Substitutions in a minibinder against lobster ferric-chelate reductase 1-like 3

The target is ferric-chelate reductase 1-like 3 from the American lobster, Homarus americanus, and the sequence used here may be just one domain of it. The site is a largely hydrophobic face of beta strands, bordered by loops that carry both polar and nonpolar residues.

Target sequence: MGQRLTVCAVVLISVLSVQGWPGGAPSNICFEGYVPNHGNTVGITNNNYKIEIKRLTNNNFGVELSHPTNSLFRGFLIYPVDITETPIGGGEFTNLDTNTKNFSCNGVSLITHTNNSLKQTVLAEYKTTTTEPAGFKAVVVITDHEDYYILSSLNQ

Starting binder, 67 residues: SEARRRRAEMLRRLKAQLAEQYDAVKAEAEEVEAGGRPEERPLLQALEDQMNELEIMMLFIIAQLHQ

Co-folded model of the target and the binder:
């Protein structure tokens, strides 16, 4: 049986029960700490996809993923970061549409797509509880998992 | 550090395994779709849901590798 089969079984189980990510997410791929980002966001300036932050209230931020000419995308992963672009907890995404679901990993709230349809915009709110993020990062998938961009609100 | 390099290597290997599974599920979904049988639409939907979940896992790995 071995650990290799166990890893495959964990992945297959996770695929089958994604709605239960807090109880079903593979812990071996969760954030385990942080290492300063080298700032390498290859292709960001050439793609023009952007993630923007707008303070709505003292404890609530609007977060928008879009493209200035309405280019489409199929998938995304968005999460809060501190000034070093390290994932940070202390808040939670809320007010999600049907194309968006959230989950938590090591105290970090993240949002991702619920389906592979072409999307034009993601709008979400992030409510702080203990810690205010400096920004948000995203992985944006254009056509599939080999065609993506990495975005940071701190580098736009 | 050596620990960070080993974790990155482990994450890249896991992503490669997920991509292989993604490609296999995609190929099956394409065969089902090409068959055009209405009774297989729930199967097609399930395969597309599997692709979506594998993609989400890969996006999570990508985020960690660029952390």
């Amino acid at each position: 049986m071995g650990q290799r089969l166990t890893v495959c079984a964990v992945v297959l189980i996770s695929v089958l029960s994604v709605q239960g990510w807090p109880g079903g997410a593979p812990s071996n791929i969760c954030f385990e700490g942080y290492v300063p980002n080298h700032g390498n966001t290859v292709g960001i300036t050439n793609n023009n996809y952007k993630i923007e932050i707008k303070r709505l209230t003292n404890n609530n931020f609007g977060v928008e993923l879009s493209h200035p000419t309405n280019s489409l995308f199929r998938g995304f992963l968005i999460y809060p970061v501190d000034i070093t672009e390290t994932p940070i907890g202390g808040g939670e995404f809320t007010n999600l549409d049907t194309n968006t679901k959230n989950f938590s990993c090591n105290g970090v709230s993240l949002i991702t797509h619920t389906n592979n349809s072409l999307k034009q915009t993601v709008l979400a709110e992030y409510k702080t509880t203990t810690t205010e993020p400096a920004g948000f990062k995203a992985v944006v998938v254009i056509t599939d998992h080999e065609d993506y961009y990495i975005l940071s609100s701190l580098n736009q | 550090s050596e620990a960070r390099r080993r974790r990155a290597e482990m994450l890249r290997r896991l992503k490669a395994q997920l991509a292989e599974q993604y490609d296999a599920v995609k190929a099956e979904a394409e065969e089902v779709e090409a068959g055009g049988r209405p009774e297989e639409r729930p199967l097609l939907q399930a395969l597309e849901d599997q692709m979506n979940e594998l993609e989400i896992m890969m996006l999570f790995i990508i985020a960690q590798l660029h952390q």

All structures and outcomes here come from computational prediction and assessment of the interface, not from measurement.

The binder has two helices, and the second makes most of the contacts. Its L59, F60 and I62 lie against the target's strands, while its N52, E53, E55 and Q64 make polar interactions on either side. The first helix touches the surrounding loops. Each design puts substitutions into the best binder so far, the incumbent, and is compared with it.

The E55P variant is predicted to bind the target far worse. Binder E55 sits in the second helix, leaning on target H113 and hydrogen bonding to it. Proline cannot make that bond and also lacks the backbone NH a helix needs, so it probably distorts the main binding helix. The variant cannot be placed reliably on the target.

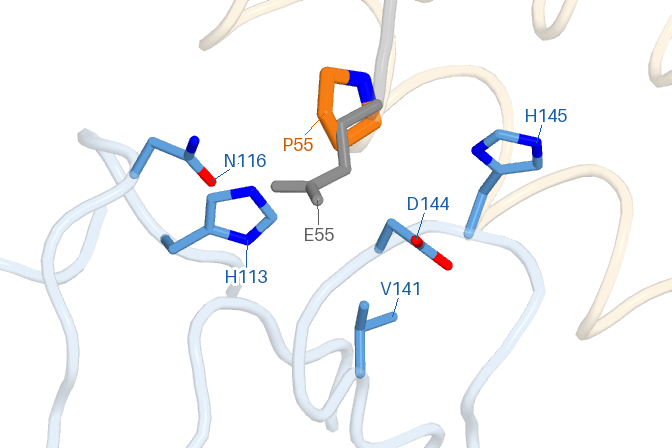
E55P beside target H113, V141, D144 and H145, with the old side chain in gray, the new one in orange and target residues in blue. In every panel, a dashed line is a polar contact in that particular model; some don't hold up in repeat predictions, and the text doesn't count them.

Modeling suggests that with L59Y+H66W the binder loses much of its affinity. In the second helix, L59 nestles against target F76, L77 and V141, while H66 touches target I150 and hydrogen bonds through its backbone to K137. No trustworthy pose emerges. Tyrosine may be too large and polar for the leucine's place, but the tryptophan could also contribute.

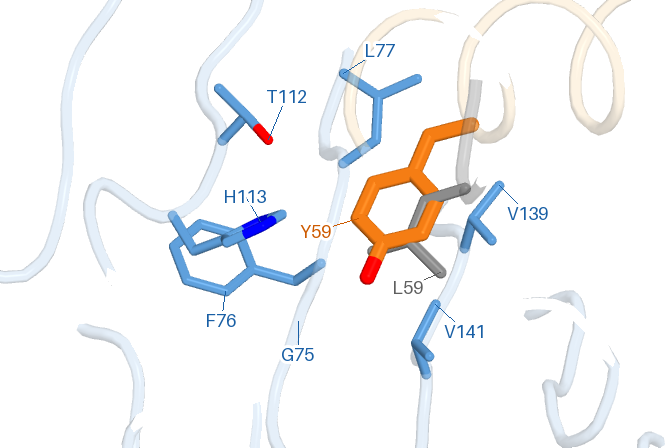
L59Y among target F76, L77, H113 and V141.

Scoring of Q50L+L59H places its predicted binding far below the incumbent's. Binder Q50, earlier in the second helix, has no lasting target contact, so suspicion falls on putting a polar histidine into the hydrophobic surroundings of L59. That remains an inference, since the substitutions come together and the pose is uncertain.

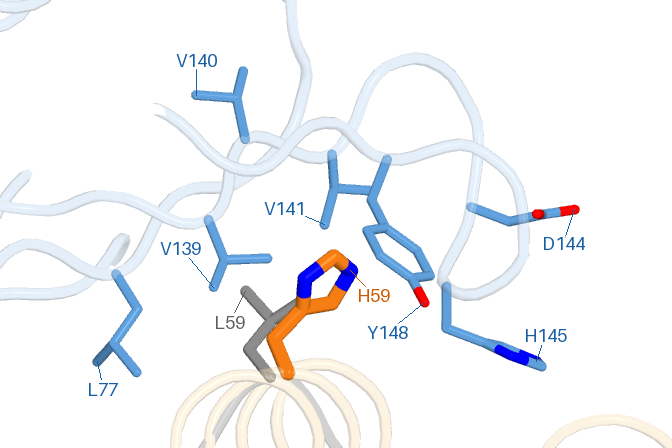
L59H, with the variant laid onto the earlier design's pose, near target L77, V139, V141 and Y148.

The Y22H+D23V variant is expected to bind less well. Both positions are in the first helix, where Y22 rests on target H145 and D23 only grazes it. A smaller ring and the loss of a carboxylate may weaken this edge of the interface, but there is no dependable pose in which to check.

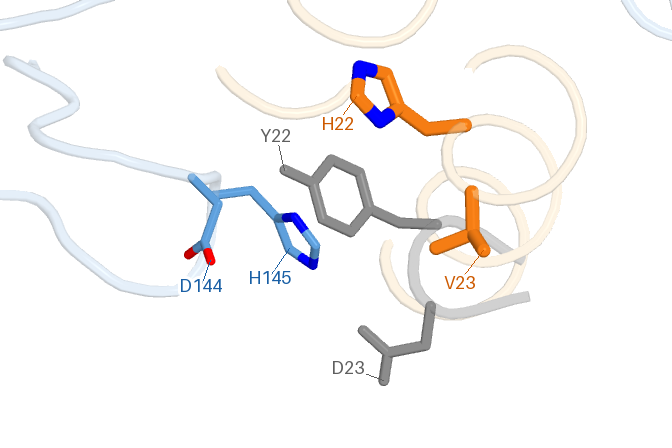
Y22H+D23V beside target D144 and H145.

With Q50E, modeling suggests that the binder retains its affinity. The glutamate touches V15 in the target's N-terminal helix, where glutamine had no regular partner, while binder N52 loses its contact with target N115. These small changes may offset each other, and the starting design remains the incumbent.

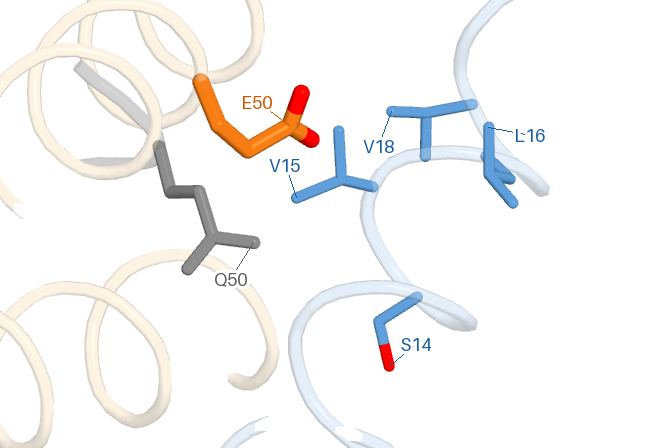
Q50E near target S14, V15, L16 and V18.

L59Y+Q64F ranks far below the incumbent in computed binding. Binder Q64, late in the second helix, lies against target C30 and F31 and hydrogen bonds to the backbone of I29, which a phenylalanine side chain cannot do. The variant has no convincing placement. Every replacement of binder L59 so far has fared badly, suggesting a close fit for leucine, although none is tested alone.

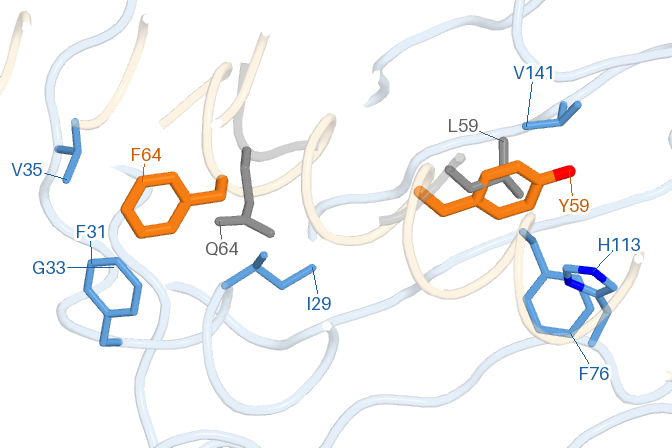
L59Y+Q64F with target I29, F31, F76 and V141.

The N52H+L54H variant is predicted to bind worse. In the second helix, N52 hydrogen bonds to target H113 and the backbone of T114 and touches N115, whereas binder L54 makes no consistent contact. Histidine may not reproduce the asparagine's geometry, or losing the leucine may unsettle the binder itself. The pose is too uncertain to distinguish these possibilities.

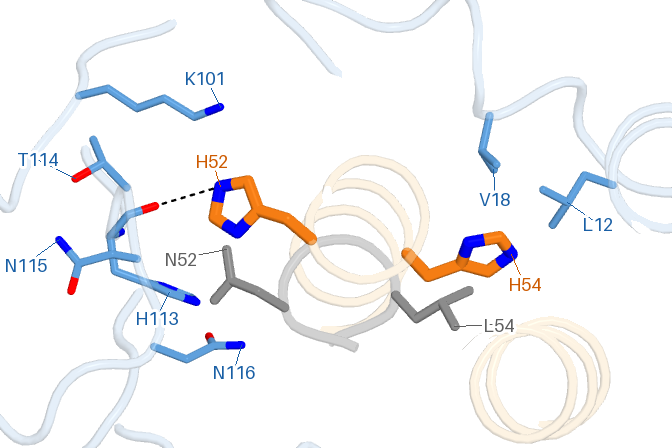
N52H+L54H with target V18, H113, T114 and N115.

Modeling suggests that with Q50E+E55M the binder gains affinity. E50 again touches target V15. M55 gives up the glutamate's interactions with target H113 and instead lies against V141, D144 and H145. The first helix engages too: binder D23 hydrogen bonds to target H145, and binder K26 forms a salt bridge with target D144, though binder R37 comes near the similarly charged target R4.

Because Q50E alone changed little, the gain points to E55M, at least in this pairing. A flexible, nonpolar methionine plausibly suits target V141 and removes a negative charge near target D144, while preserving the helix as proline would not. This design becomes the incumbent, and both substitutions carry forward.

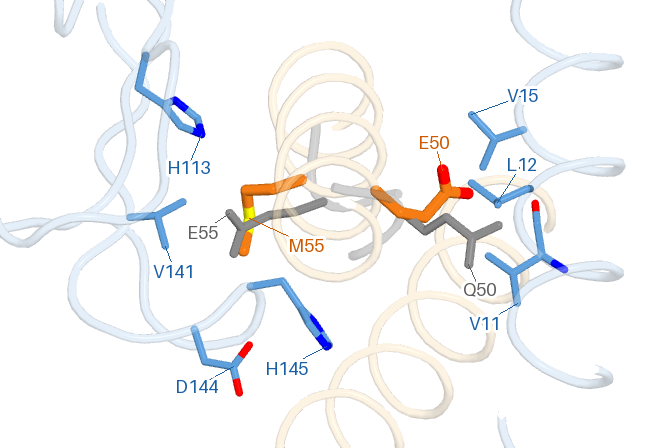
Q50E+E55M with target V15, H113, V141, D144 and H145.

Scoring of R4V+I56Y puts its predicted binding below the new incumbent's. In the first helix, V4 settles against target V35, which the arginine only brushed. In the second, Y56 keeps the isoleucine's contact with target T112 and adds F103. Binder R7 gains target I29, while binder M57 loses target V18. These mostly added contacts do not explain the decline.

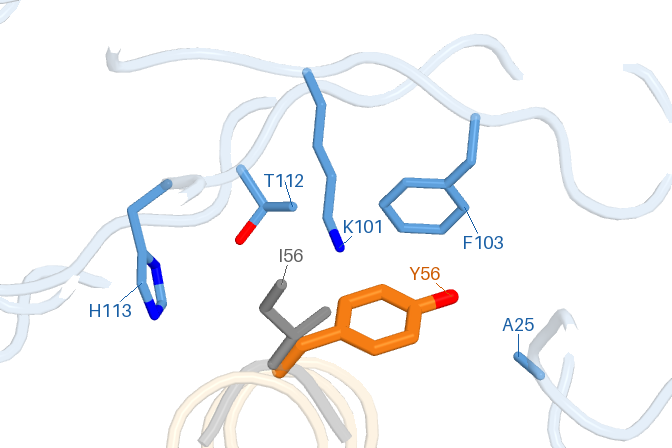
I56Y near target K101, F103 and T112.

The E28Y variant is expected to bind far worse. Neither side chain at this first-helix position holds a target contact, yet the binder shifts. Its L18 and M57 find new packing, but its R7 and D23 lose their hydrogen bonds to target C30 and H145, and its K26 loses the salt bridge to target D144. Those losses could account for the drop, though why tyrosine causes the shift is unclear.

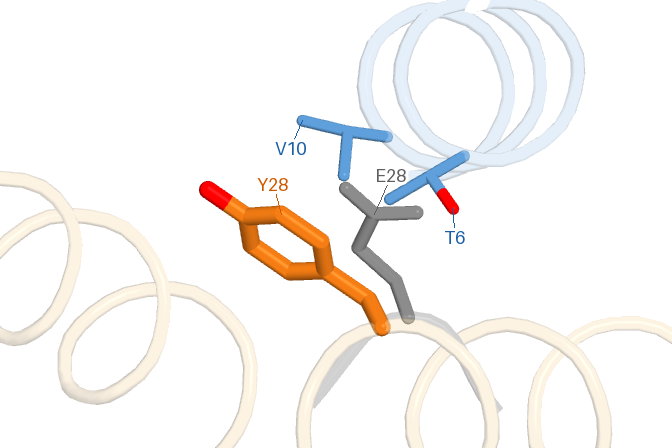
E28Y, with the old binder laid onto the new pose, near target T6 and V10.

With Q67Y, the modeled affinity is about unchanged. The binder's last residue goes from touching target P87 alone to also contacting F31, Y34 and T86 and hydrogen bonding to the backbone of G33. Extra contacts at a presumably mobile chain end may be worth little, and the substitution is not kept.

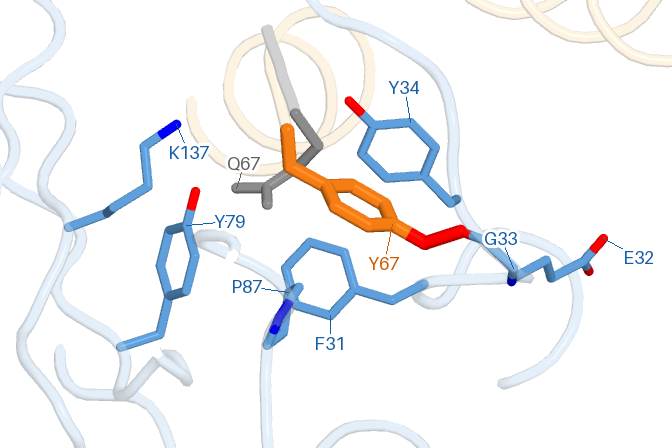
Q67Y beside target F31, G33, Y34 and P87.

R7S+A63M falls below the incumbent in computed binding. Serine, in the first helix, loses the arginine's hydrogen bond to the target C30 backbone and its contact with E32. M63, in the second, reaches target L77 and L110 as well as the alanine's partner, Y79. The pose moves, separating binder M57 from target V18 and binder F60 from target F31, and breaking the bond from binder Q64 to target I29. A lost anchor, crowding by methionine, or both could be responsible.

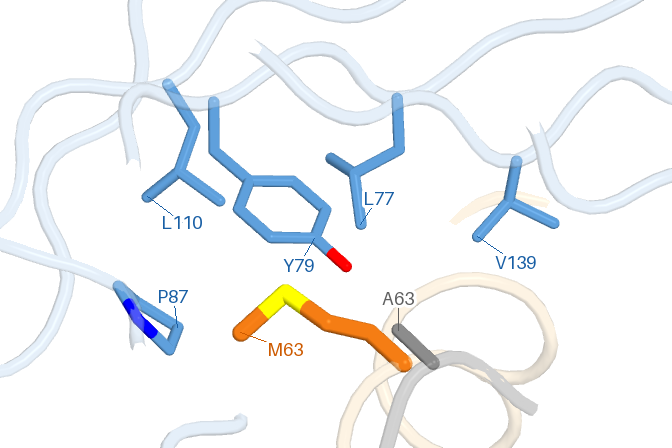
A63M among target L77, Y79 and L110.

The L47I+F60N variant is predicted to bind far worse. Both positions are in the second helix, but 47 has no persistent target contact before or after. F60 fills a pocket lined by target I29, C30, F31, L77, F103, C105 and L110, and asparagine only skims part of that lining. Leaving a small polar group in a hydrophobic pocket is the likelier cause, and new contacts from binder I61 and Q64 do not make up the loss.

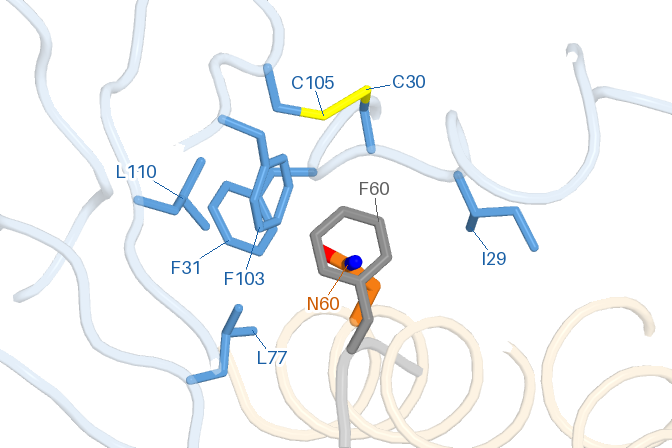
F60N among target I29, C30, F31, L77, F103, C105 and L110.

Modeling suggests that with M57E+M58T the binder loses a great deal of affinity. These second-helix methionines rest on target V18 and H145, respectively, and the variant finds no reliable pose. Glutamate brings charge to a nonpolar contact, while threonine is shorter and less favorable in a helix, so either could do harm.

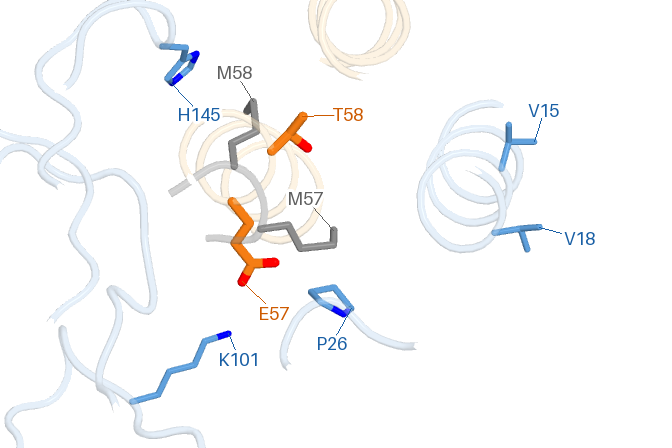
M57E+M58T with target V15, V18, P26 and H145.

Scoring of Y22L+V25P places its predicted binding below the incumbent's. L22 hardly reaches target H145, on which the tyrosine rested, and binder position 25 has no regular contact in either form. The binder shifts, gaining contacts through its A19, Q64 and Q67 but losing the links from its D23 and K26 to target H145 and D144. Proline may bend the first helix, though its effect cannot be separated from the missing ring.

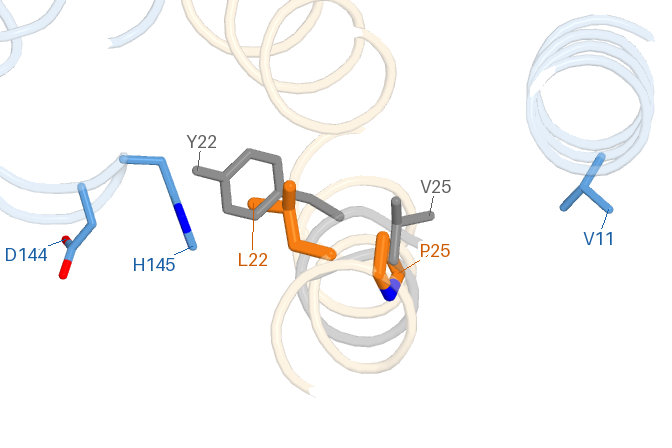
Y22L+V25P with target V11, D144 and H145.

The F60L variant is predicted to bind better. Leucine keeps the contacts with target I29, C30, F31, L77 and C105 and gives up F103 and L110. Binder M57, A63 and Q67 gain contacts with target I29, F31 and N37, respectively, while binder N52 loses its bond to the target T114 backbone. Taken with the asparagine design, this suggests that the pocket needs a hydrophobic occupant, and that one smaller than phenylalanine lets the helix seat better. F60L is carried into the new incumbent.

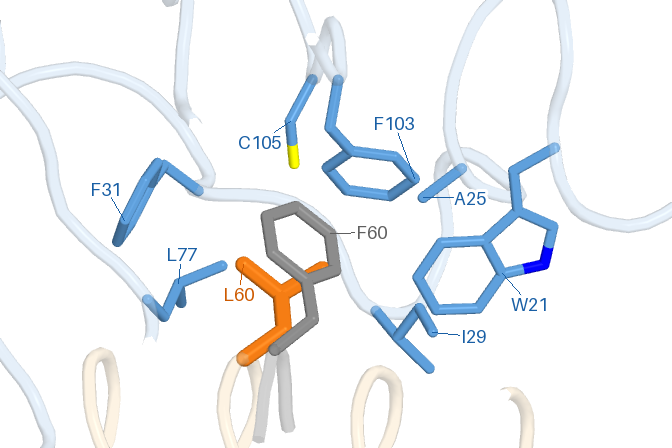
F60L among target I29, F31, L77, F103 and C105.

With E40D+H66D, modeling suggests that the binder loses affinity. Early in the second helix, the shorter D40 drops the glutamate's salt bridge to target R4. At the far end, D66 keeps target I150 but trades the histidine's contacts with N40 and T41 for a backbone hydrogen bond to N37 and a salt bridge with K137. Binder L60 also loses target C30. The cost could arise at either end.

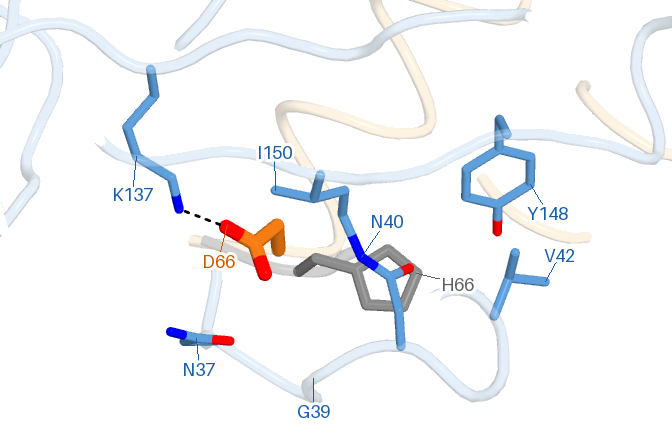
H66D near target N37, N40, K137 and I150.

E28D comes out level with the incumbent in computed binding. The first-helix glutamate only brushes target R4 and V7, and aspartate rests against V7. Keeping a small acidic residue here appears less disruptive than introducing tyrosine, but it brings no clear gain, and the incumbent stands.

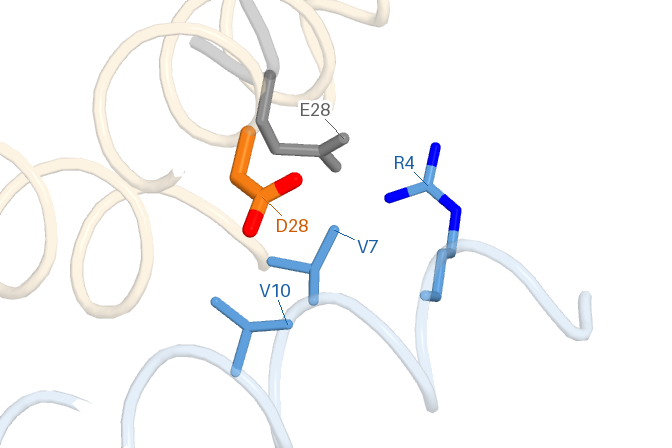
E28D near target R4, V7 and V10.

The best design overall carries Q50E+E55M+F60L. It is predicted to bind far better than the starting binder, and its interface is modeled with confidence.

Final binder: SEARRRRAEMLRRLKAQLAEQYDAVKAEAEEVEAGGRPEERPLLQALEDEMNELMIMMLLIIAQLHQ

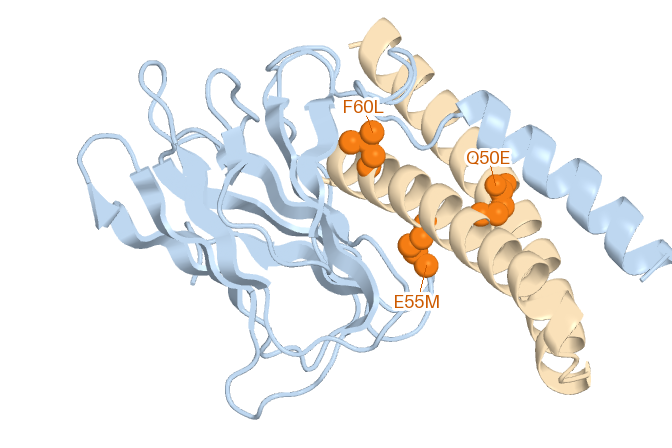
The whole final complex, with the target in pale blue, the binder in pale orange and the side chains of Q50E+E55M+F60L as orange spheres.

For this target, the predictions favor an unbroken helix that presents medium-sized hydrophobic side chains to the strands and neighboring loops. Binder L59 fits against target F76, L77 and V141, and binder I62 against target V139 and Y148. At binder position 60, leucine is preferred to phenylalanine, and at 55, methionine is preferred to glutamate, at least alongside E50. Binder M57 and M58 extend this nonpolar face.

Around it, the favored designs keep specific polar contacts. Binder R7 and Q64 bond to the backbone of the target loop around I29 and C30, binder N52 to target H113, and binder H66 to the target N40 backbone. Binder E40 and E53 pair with target R4 and K101, while binder Y22, D23 and K26 hold the target's D144 and H145 loop. Support for these roles comes from modeled contacts and mostly paired substitutions, so their individual importance is less certain.

The predictions argue against prolines within the helices, polar or charged replacements on the hydrophobic face, and tyrosine at binder position 28. They also give no reason to add bulk at binder positions 56, 63 or 67 merely to touch more of the target. What they favor is a well-fitting hydrophobic center that leaves the surrounding polar contacts in place.